The target is a WYL domain-containing protein from Paenibacillus.

Target sequence: MPSLQSNLSKYIGMAVVIIYQDRNDRITKRQILIQSVTPTHVRATCLESGGPRLFKLHNILAHEPVIRNAG

Starting antibody Fv, with VH and VL each numbered sequentially: VH: EVQLVESGGGVVQPGRSLRLSCAASGFTFSEYTMHWVRQAPGKGPEWVAVILVGGSKTHSADSVKGRFTISRDNSFNTLYLQMNSLGPEDTAVYYCARERDTYTSAGDPLALDFWGQGTLVTVSS VL: QSVLTQPPSVSGAPGQRVTISCTGSSSIIGDENIFHWYQQLPGRAPKLLIFDDSRRPSGVPDRFSGSKSGTSASLAITGLQTEDEAYYYCQSSDDDGERAVFGGGTKVTVL

Folding the sequences together gives this model.
């Protein structure tokens, strides 16, 4: 079975929406641009603010790539 | 205006205990992760402990684990540090610090955007 | 165990540029780590100067700038002024992101 690391690594350089549980057990929905994936973390840019973020891999509860619509 | 005011420091003999307090005002204290950071004379800051917004989750530095307990009282906007079994290596200015809120914004939550003026703890025989 | 290493001091004349390095131990600090910087004026508490590698809080002049390359970070001060004489500390986090880790600090002297 593909690991979460393996699945997210397919989206390096791409925008992804994640559901994330932070240290305070808050559940948030975030749009991120994935820069790198390690066994423990995802480094990304938060697209709402433009700032870098480091997400714990096992706290990403769901993910879905952003599908560009032709306009 | 954000304010953090530490108190409870002093001179104590090795093996004794102290309890530090940090009075917070100018922000919704219960919504912020809070830290204690200490700075020994002539040295850089050393992180001591963190308490999350709910108050039930805490972490501490290995150098103080088992001796220091961080706690908070959200109804009185106060952060505490109970320091037991103090030794000379615990001599420092102790700062109360607020973690920058990234709940609705980007950024690493470990940036400390406001610090108190500190309270000096001296452990001397 | 110094996880973040800074030079003990740097100096410059008014109007000049100085830079302060912050070198992470590769065994603890990864390429993914995020860096923050604090200014500590004499007799004062530290104050957040730069966060998220390169962003400035409101009220911090744009002559302060931060950057990151791999496990190392750099703070630059351009247009150096006498009130910039202070200690500067870099900060990152341990591998779980639960612990703040500080550098030993750099004294900036204005000549």
């Amino acid at each position: 079975m593909p690991s979460l690391q393996s699945n997210l690594s397919k989206y390096i350089g791409m925008a992804v929406v994640i559901i994330y549980q932070d240290r305070n057990d808050r559940i948030t929905k975030r749009q991120i641009l994935i820069q790198s994936v390690t066994p423990t973390h995802v480094r990304a840019t938060c697209l709402e603010s433009g700032g870098p973020r480091l997400f714990k891999l096992h706290n990403i509860l769901a993910h879905e790539p952003v599908i560009r619509n032709a306009g | 205006e954000v304010q953090l005011v530490e108190s409870g420091g002093g001179v104590v003999q090795p093996g004794r205990s102290l309890r530090l307090s940090c009075a917070a005002s100018g922000f919704t204290f219960s919504e912020y992760t809070m830290h204690w950071v200490r700075q020994a004379p002539g040295k850089g800051p050393e992180w001591v402990a963190v308490i999350l917004v709910g108050g039930s989750k805490t972490h501490s530095a290995d150098s103080v684990k088992g001796r220091f307990t961080i706690s908070r009282d959200n109804s009185f906007n106060t952060l505490y540090l109970q320091m037991n079994s103090l030794g000379p290596e615990d001599t420092a200015v102790y700062y109360c610090a607020r973690e920058r809120d990234t709940y609705t914004s980007a950024g690493d939550p470990l940036a400390l955007d406001f610090w108190g003026q500190g309270t000096l703890v001296t452990v001397s025989s | 165990q110094s996880v973040l290493t800074q030079p003990p001091s740097v100096s410059g004349a008014p109007g000049q540029r100085v830079t302060i390095s912050c070198t992470g131990s590769s065994s603890i600090i990864g390429d993914e780590n995020i860096f923050h910087w604090y200014q500590q004026l004499p007799g004062r508490a530290p104050k957040l100067l730069i966060f998220d590698d390169s962003r400035r809080p409101s009220g911090v002049p744009d002559r302060f700038s931060g950057s990151k390359s791999g496990t190392s970070a750099s703070l630059a001060i351009t247009g150096l002024q006498t009130e910039d004489e202070a200690y500067y500390y870099c900060q990152s986090s341990d591998d779980d992101g639960e612990r703040a880790v500080f550098g030993g600090g750099t004294k900036v002297t204005v000549l």

The structures and binding changes described here are computational predictions, and none has been confirmed by measurement.

## Variant 1: VH p.Leu52Thr

VH p.Leu52Thr is expected to leave binding about as it is. In CDR-H2, leucine rests against target Arg23, whereas the shorter threonine meets neighbouring Asn24, and VH Tyr103 picks up target Thr28. This looks like an even trade, and the parent sequence stays.

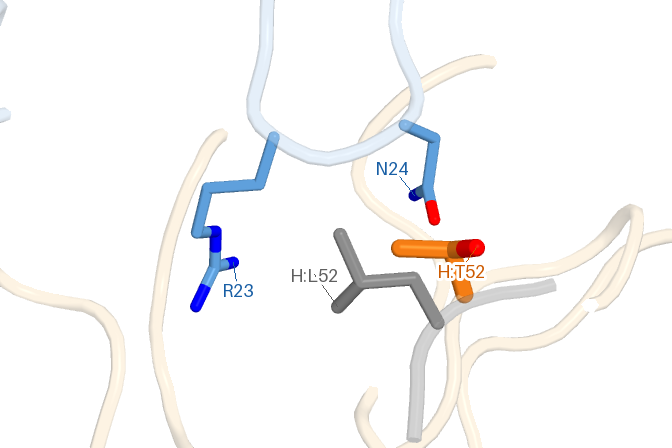
VH p.Leu52Thr beside target Arg23 and Asn24, with the old side chain gray, the new one orange and target residues blue. In every panel, a dashed line is a polar contact in that particular model; the text follows the consensus of the predictions, so the two can differ.

## Variant 2: VH p.Leu52Tyr

If tested, VH p.Leu52Tyr should come out roughly level with the parent sequence. The ring spans target Arg23 and Asn24, and VH Asp108 reaches target Arg53. However, VL Glu98 loses its salt bridge to target Arg23 and VL Glu32 leaves target Leu54, perhaps cancelling those gains. Leucine stays.

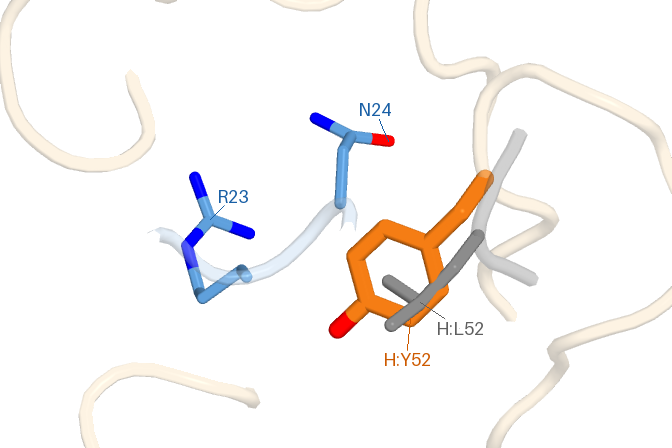
VH p.Leu52Tyr with target Arg23 and Asn24.

## Variant 3: VL p.Asp31Glu

For VL p.Asp31Glu, the predicted affinity holds steady. Neither acid makes a lasting contact with the target from this CDR-L1 position, so an extra methylene presumably has little to act on. The swap is not kept.

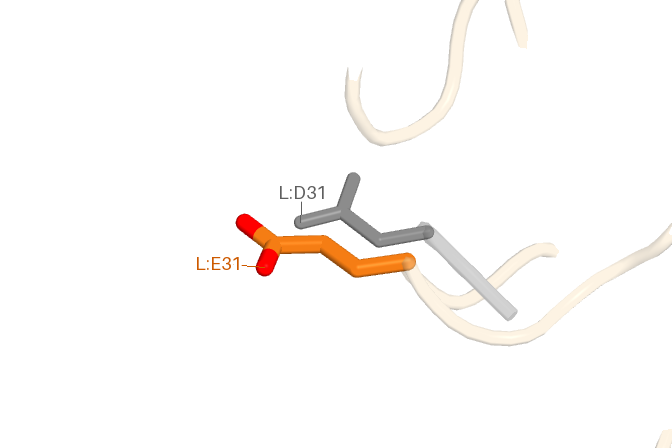
VL p.Asp31Glu, with no target residue near enough to draw.

## Variant 4: VL p.Asp53Leu

The VL p.Asp53Leu variant is modelled to engage the target about as strongly as the parent sequence. CDR-L2 gives up a salt bridge to target Arg43 for a nonpolar contact with target Pro52. The two seem to be of similar worth, and aspartate remains.

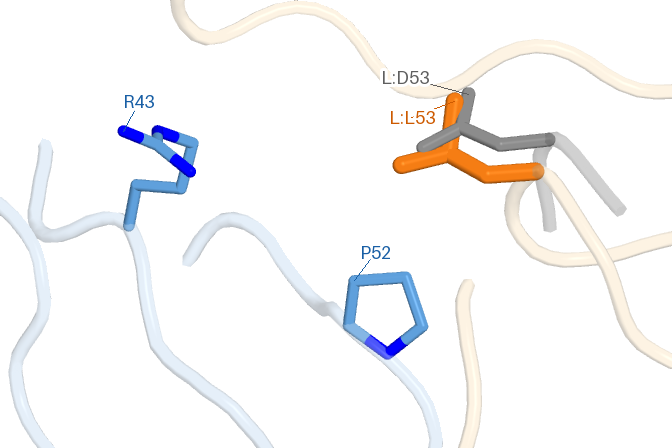
VL p.Asp53Leu with target Arg43 and Pro52.

## Variant 5: VH p.Asp108Ala

VH p.Asp108Ala is expected to make little difference to binding. The CDR-H3 aspartate has no persistent partner at this stage, and alanine only grazes target Pro52. The surrounding loop gains contacts with target Arg23, Thr28 and Arg30, while CDR-L1 loses some with target Arg43, Pro52 and Leu54. The grip seems merely redistributed, and the swap is dropped.

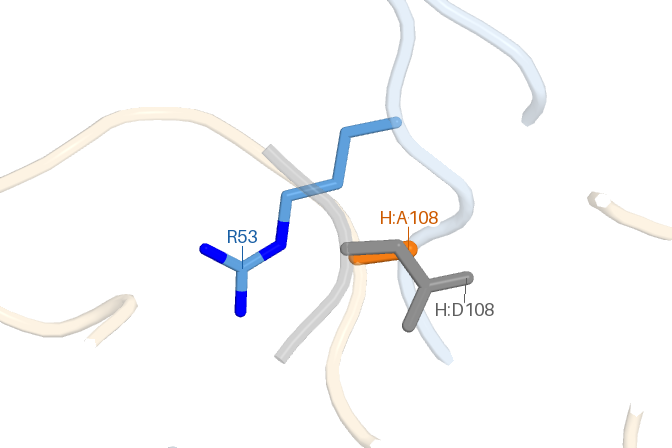
VH p.Asp108Ala with target Arg53.

## Variant 6: VH p.Ala106Arg

In a test, VH p.Ala106Arg should finish about even with the parent sequence. Alanine has no regular contact from this CDR-H3 position, while the arginine forms a backbone-mediated hydrogen bond with target Arg30. Adding positive charge to face an arginine-rich surface may offset that bond. Alanine is retained.

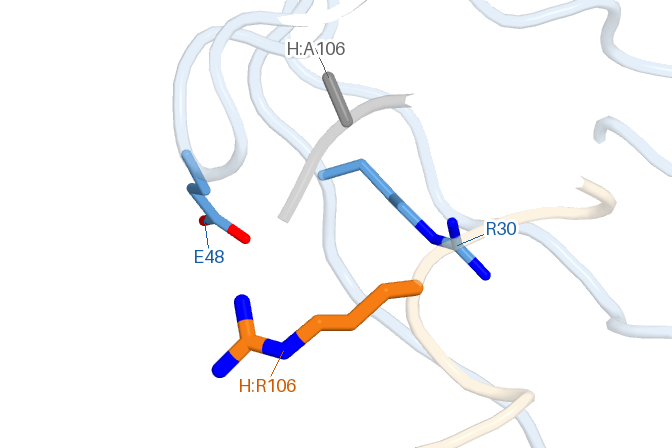
VH p.Ala106Arg with target Arg30 and Glu48, the old binder superposed on the new pose.

## Variant 7: VL p.Glu32Leu

With VL p.Glu32Leu, the predicted affinity improves greatly. The CDR-L1 glutamate lies against target Arg43 and Leu54 and has a backbone hydrogen bond with that arginine, but no salt bridge. Leucine preserves all this and also reaches target Thr38 and His41, while VH Tyr103 gains target Thr28.

The likely explanation is that a branched, nonpolar side chain fits this patch of the target's strands without the cost of stripping water from a carboxylate. This variant becomes the parent sequence.

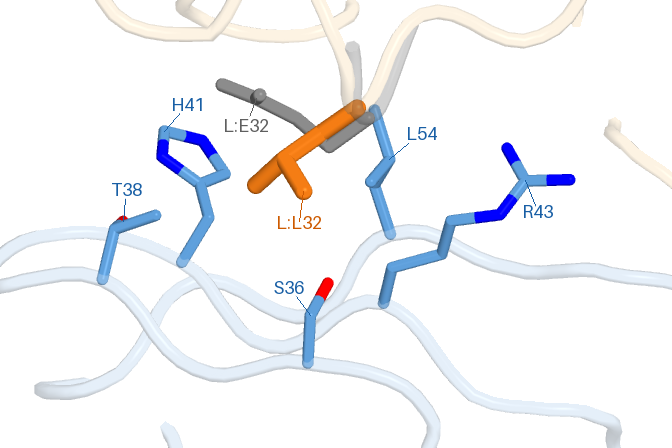
VL p.Glu32Leu among target Ser36, Thr38, His41, Arg43 and Leu54.

## Variant 8: VL p.Asp96Ser

The VL p.Asp96Ser variant is computed to engage the target more strongly than the parent sequence. In CDR-L3, aspartate's backbone hydrogen bond with target Lys56 gives way to a glancing serine contact with target His41, which hardly explains the gain.

More happens in CDR-H3, where VH Asp101 forms a salt bridge with target Arg53 and VH Thr104 settles against target Glu48. The benefit may come from this reseating, although VH Arg100 now sits near the like-charged target Arg53, and the VH Tyr103 contact with target Thr28 and the VL Glu98 bridge to target Arg23 are lost. Serine joins VL Leu32 in the parent sequence.

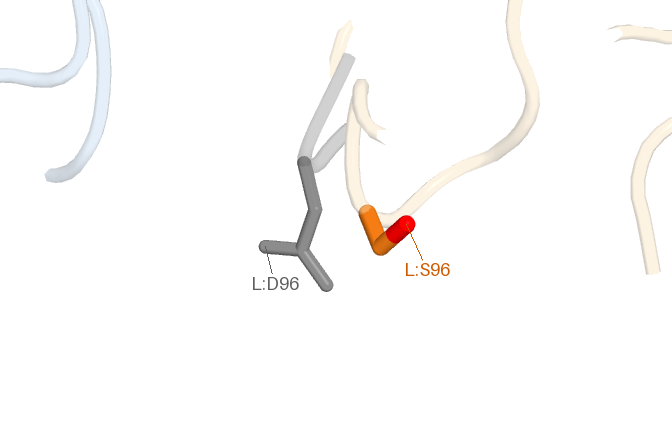
VL p.Asp96Ser, with the old binder superposed on the new pose and no target residue within drawing range.

## Variant 9: VH p.Leu52Tyr

On the updated parent sequence, VH p.Leu52Tyr is expected to weaken binding sharply. Tyrosine touches target Arg23 just as leucine does, but VH Thr104 leaves target Glu48, VH Ala106 leaves target Arg53, and VL Ile29 leaves target Leu54. Since this swap was neutral earlier, the reseated interface may be less able to accommodate the ring. Leucine stays.

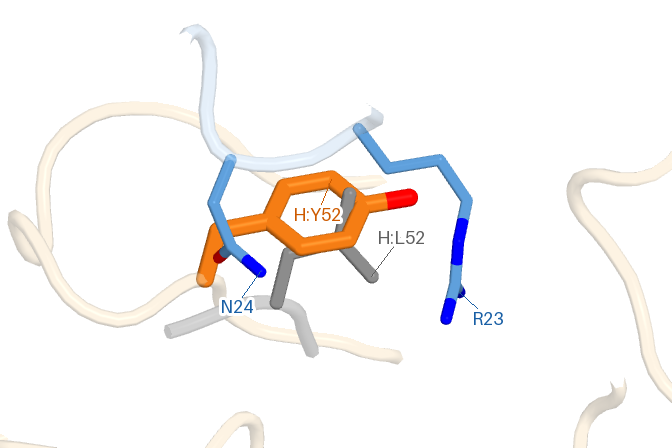
VH p.Leu52Tyr near target Arg23 and Asn24.

## Variant 10: VH p.Thr102His

If tested, VH p.Thr102His should fall far behind the parent sequence. Threonine only brushes target Asn24 and Arg26, and histidine is similarly loose against target Asp22, Asn24 and Arg30. Its CDR-H3 neighbours suffer: VH Asp101 loses target Arg53, and VH Thr104 loses target Arg30 and Glu48. Threonine, which is kept, may matter mainly for loop shape.

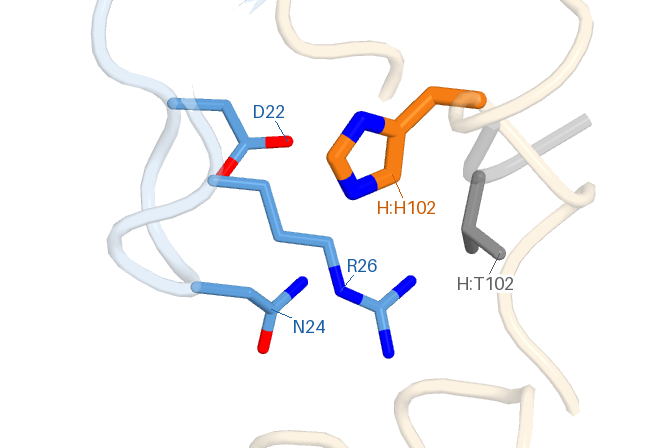
VH p.Thr102His with target Asp22, Asn24 and Arg26.

## Variant 11: VH p.Ser105Glu

For VH p.Ser105Glu, the predicted affinity declines steeply. In CDR-H3, serine hydrogen-bonds to target Asp22 and has a backbone-mediated bond with target Arg30. Glutamate instead lies along target Ser49 and pairs with target Arg53, which loses VH Asp101. VH Thr104 also slips off target Glu48 and Ser49. The new salt bridge appears to replace an existing one at the expense of serine's bonds, so serine remains.

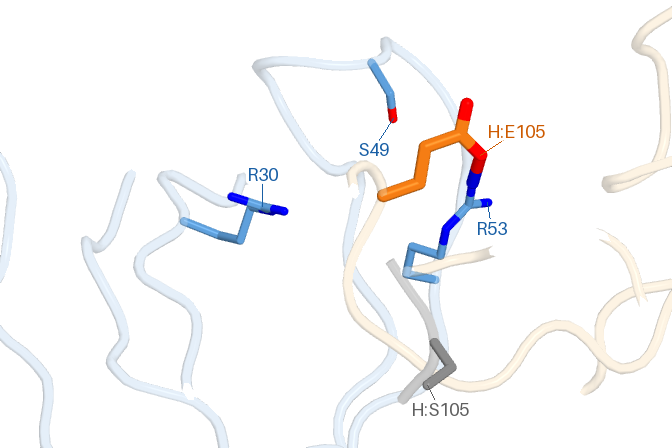
VH p.Ser105Glu with target Arg30, Ser49 and Arg53, the old binder overlaid on the new pose.

## Variant 12: VL p.Glu98Val

The VL p.Glu98Val variant is modelled to engage the target less strongly than the parent sequence. The CDR-L3 glutamate lies alongside target Lys56 and forms a salt bridge with it, whereas valine merely skims target Arg23 and Lys56. Losing the charge pair with little in return probably accounts for the drop, and glutamate stays.

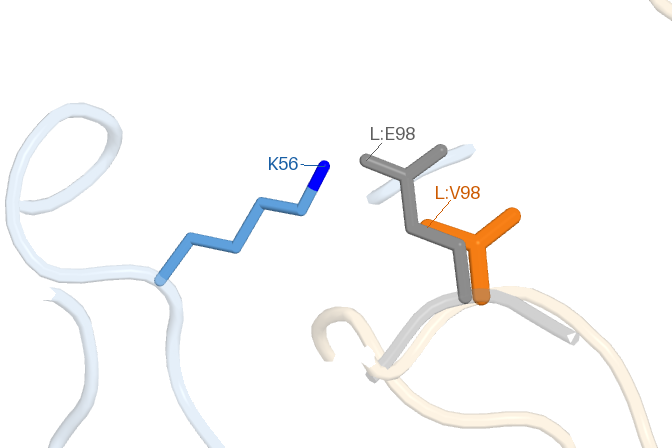
VL p.Glu98Val with target Lys56.

## Variant 13: VH p.Leu110Met

VH p.Leu110Met is expected to weaken binding. The CDR-H3 leucine leans on target Arg53, while methionine makes only faint contact with target Arg23. VH Thr104 also loses its hydrogen bonds to target Arg53 and its contact with target Glu48. Branched leucine may steady the arginine better than flexible methionine can, and it is retained.

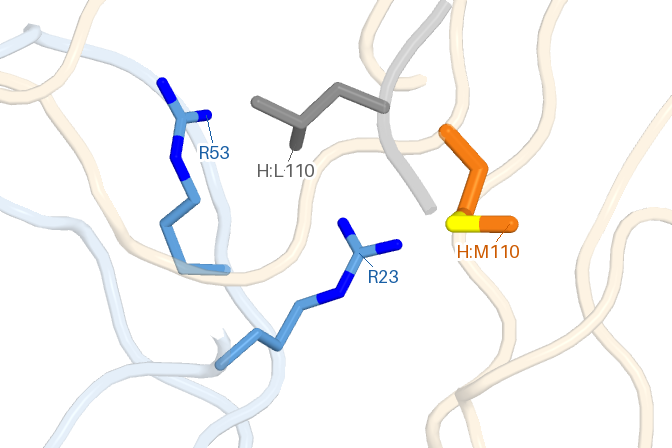
VH p.Leu110Met with target Arg23 and Arg53.

## Variant 14: VL p.Leu32Phe

Put to the test, VL p.Leu32Phe should trail the parent sequence by a wide margin. Phenylalanine keeps target Thr38, Arg43 and Leu54 and adds Ser36, but loses target His41, Val42 and the backbone hydrogen bond with Arg43. In VH, Asp101 and Thr104 let go of target Arg53 and Glu48, respectively. The patch seems to need leucine's shape as well as its hydrophobicity, so the swap is discarded.

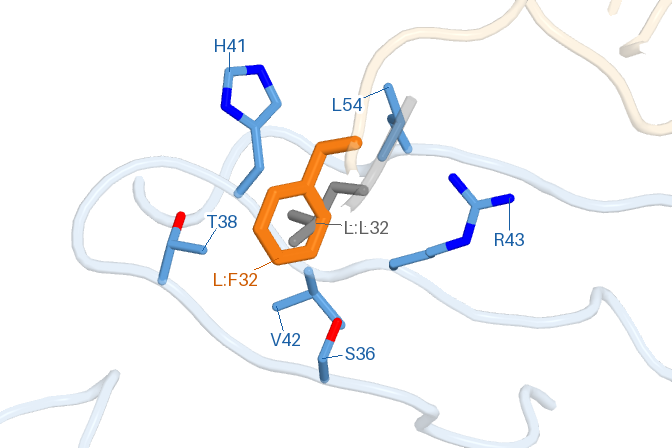
VL p.Leu32Phe among target Ser36, Thr38, His41, Val42, Arg43 and Leu54.

## Variant 15: VL p.Asp52Glu

With VL p.Asp52Glu, the computed affinity declines. Either acid in this CDR-L2 position touches target Pro52 and bridges to target Arg53, so the direct contacts do not explain it. The extra length may disturb the neighbourhood, since VL Arg55 comes close to target Arg53 and VH Thr104 loses contacts with target Glu48, Ser49 and Arg53. Aspartate stays.

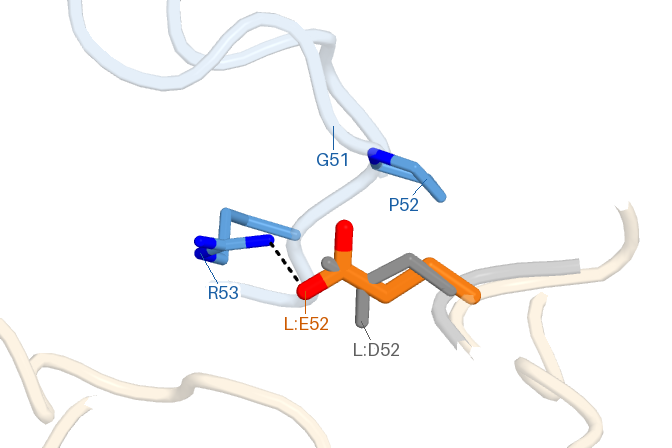
VL p.Asp52Glu with target Gly51, Pro52 and Arg53.

## Variant 16: VH p.Ser105Gly

The VH p.Ser105Gly variant is predicted to hold the target less strongly than the parent sequence. Glycine gives up the bonds to target Asp22 and Arg30 and scarcely reaches target Ser49, while VH Thr104 again loses target Glu48 and Ser49. Together with the glutamate result, this suggests that serine's small hydroxyl side chain anchors the loop. It is kept.

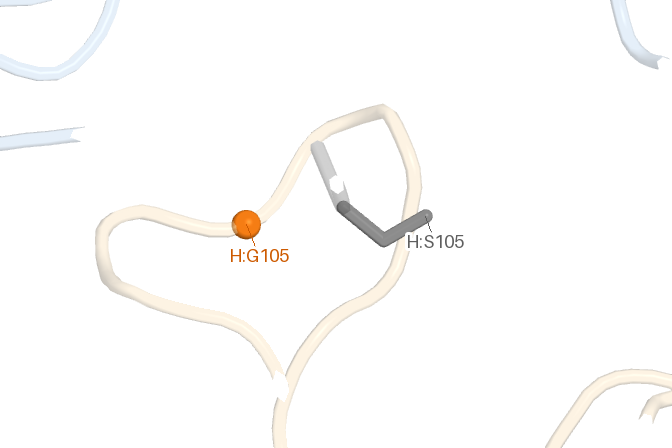
VH p.Ser105Gly, with the old binder overlaid on the new pose and no target residue close enough to draw.

## What the target wants

The best design is variant 8, carrying VL p.Glu32Leu and p.Asp96Ser. It is predicted to bind far better than the starting antibody, with moderate confidence in the modelled interface.

Final sequence: VH: EVQLVESGGGVVQPGRSLRLSCAASGFTFSEYTMHWVRQAPGKGPEWVAVILVGGSKTHSADSVKGRFTISRDNSFNTLYLQMNSLGPEDTAVYYCARERDTYTSAGDPLALDFWGQGTLVTVSS VL: QSVLTQPPSVSGAPGQRVTISCTGSSSIIGDLNIFHWYQQLPGRAPKLLIFDDSRRPSGVPDRFSGSKSGTSASLAITGLQTEDEAYYYCQSSDDSGERAVFGGGTKVTVL

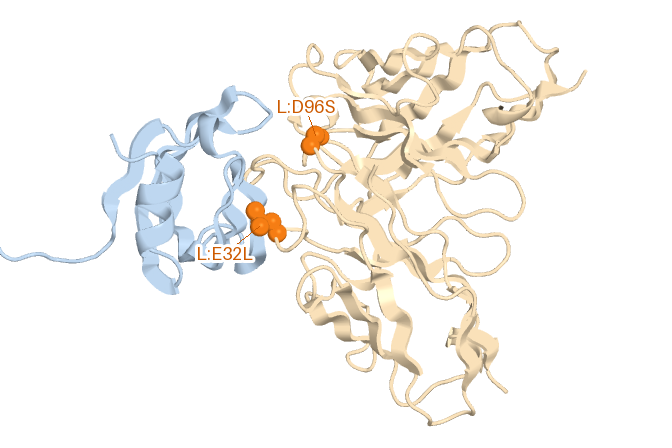
The whole final complex, with the target pale blue, the binder pale orange and the side chains that differ from the start as orange spheres.

The predictions favor leucine at VL 32, against target Thr38, His41, Val42, Arg43 and Leu54, over both an acid and an aromatic ring. VL Ile29 and Ile34 extend that nonpolar contact around target Leu54. At VL 96 they favor serine over aspartate, probably for indirect reasons.

Target Arg53 is the other focus, held by the acids VH Asp101 and VL Asp52, hydrogen bonds from VH Thr104, and the side chain of VH Leu110. The models prefer small hydroxyl residues at VH 102 and 105, and an acid at VL 98 for target Lys56. At the target's Arg23 to Asp25 turn, VH Leu52 and Val53 supply packing, while VH Lys57 and Glu99 supply complementary charges.

Once these contacts are in place, the predictions argue against added bulk at VH 52, VH 102 or VL 32, and against even conservative swaps around target Arg53. A new salt bridge is not expected to help if it unseats CDR-H3, and the most consistent warning sign is VH Thr104 losing target Glu48.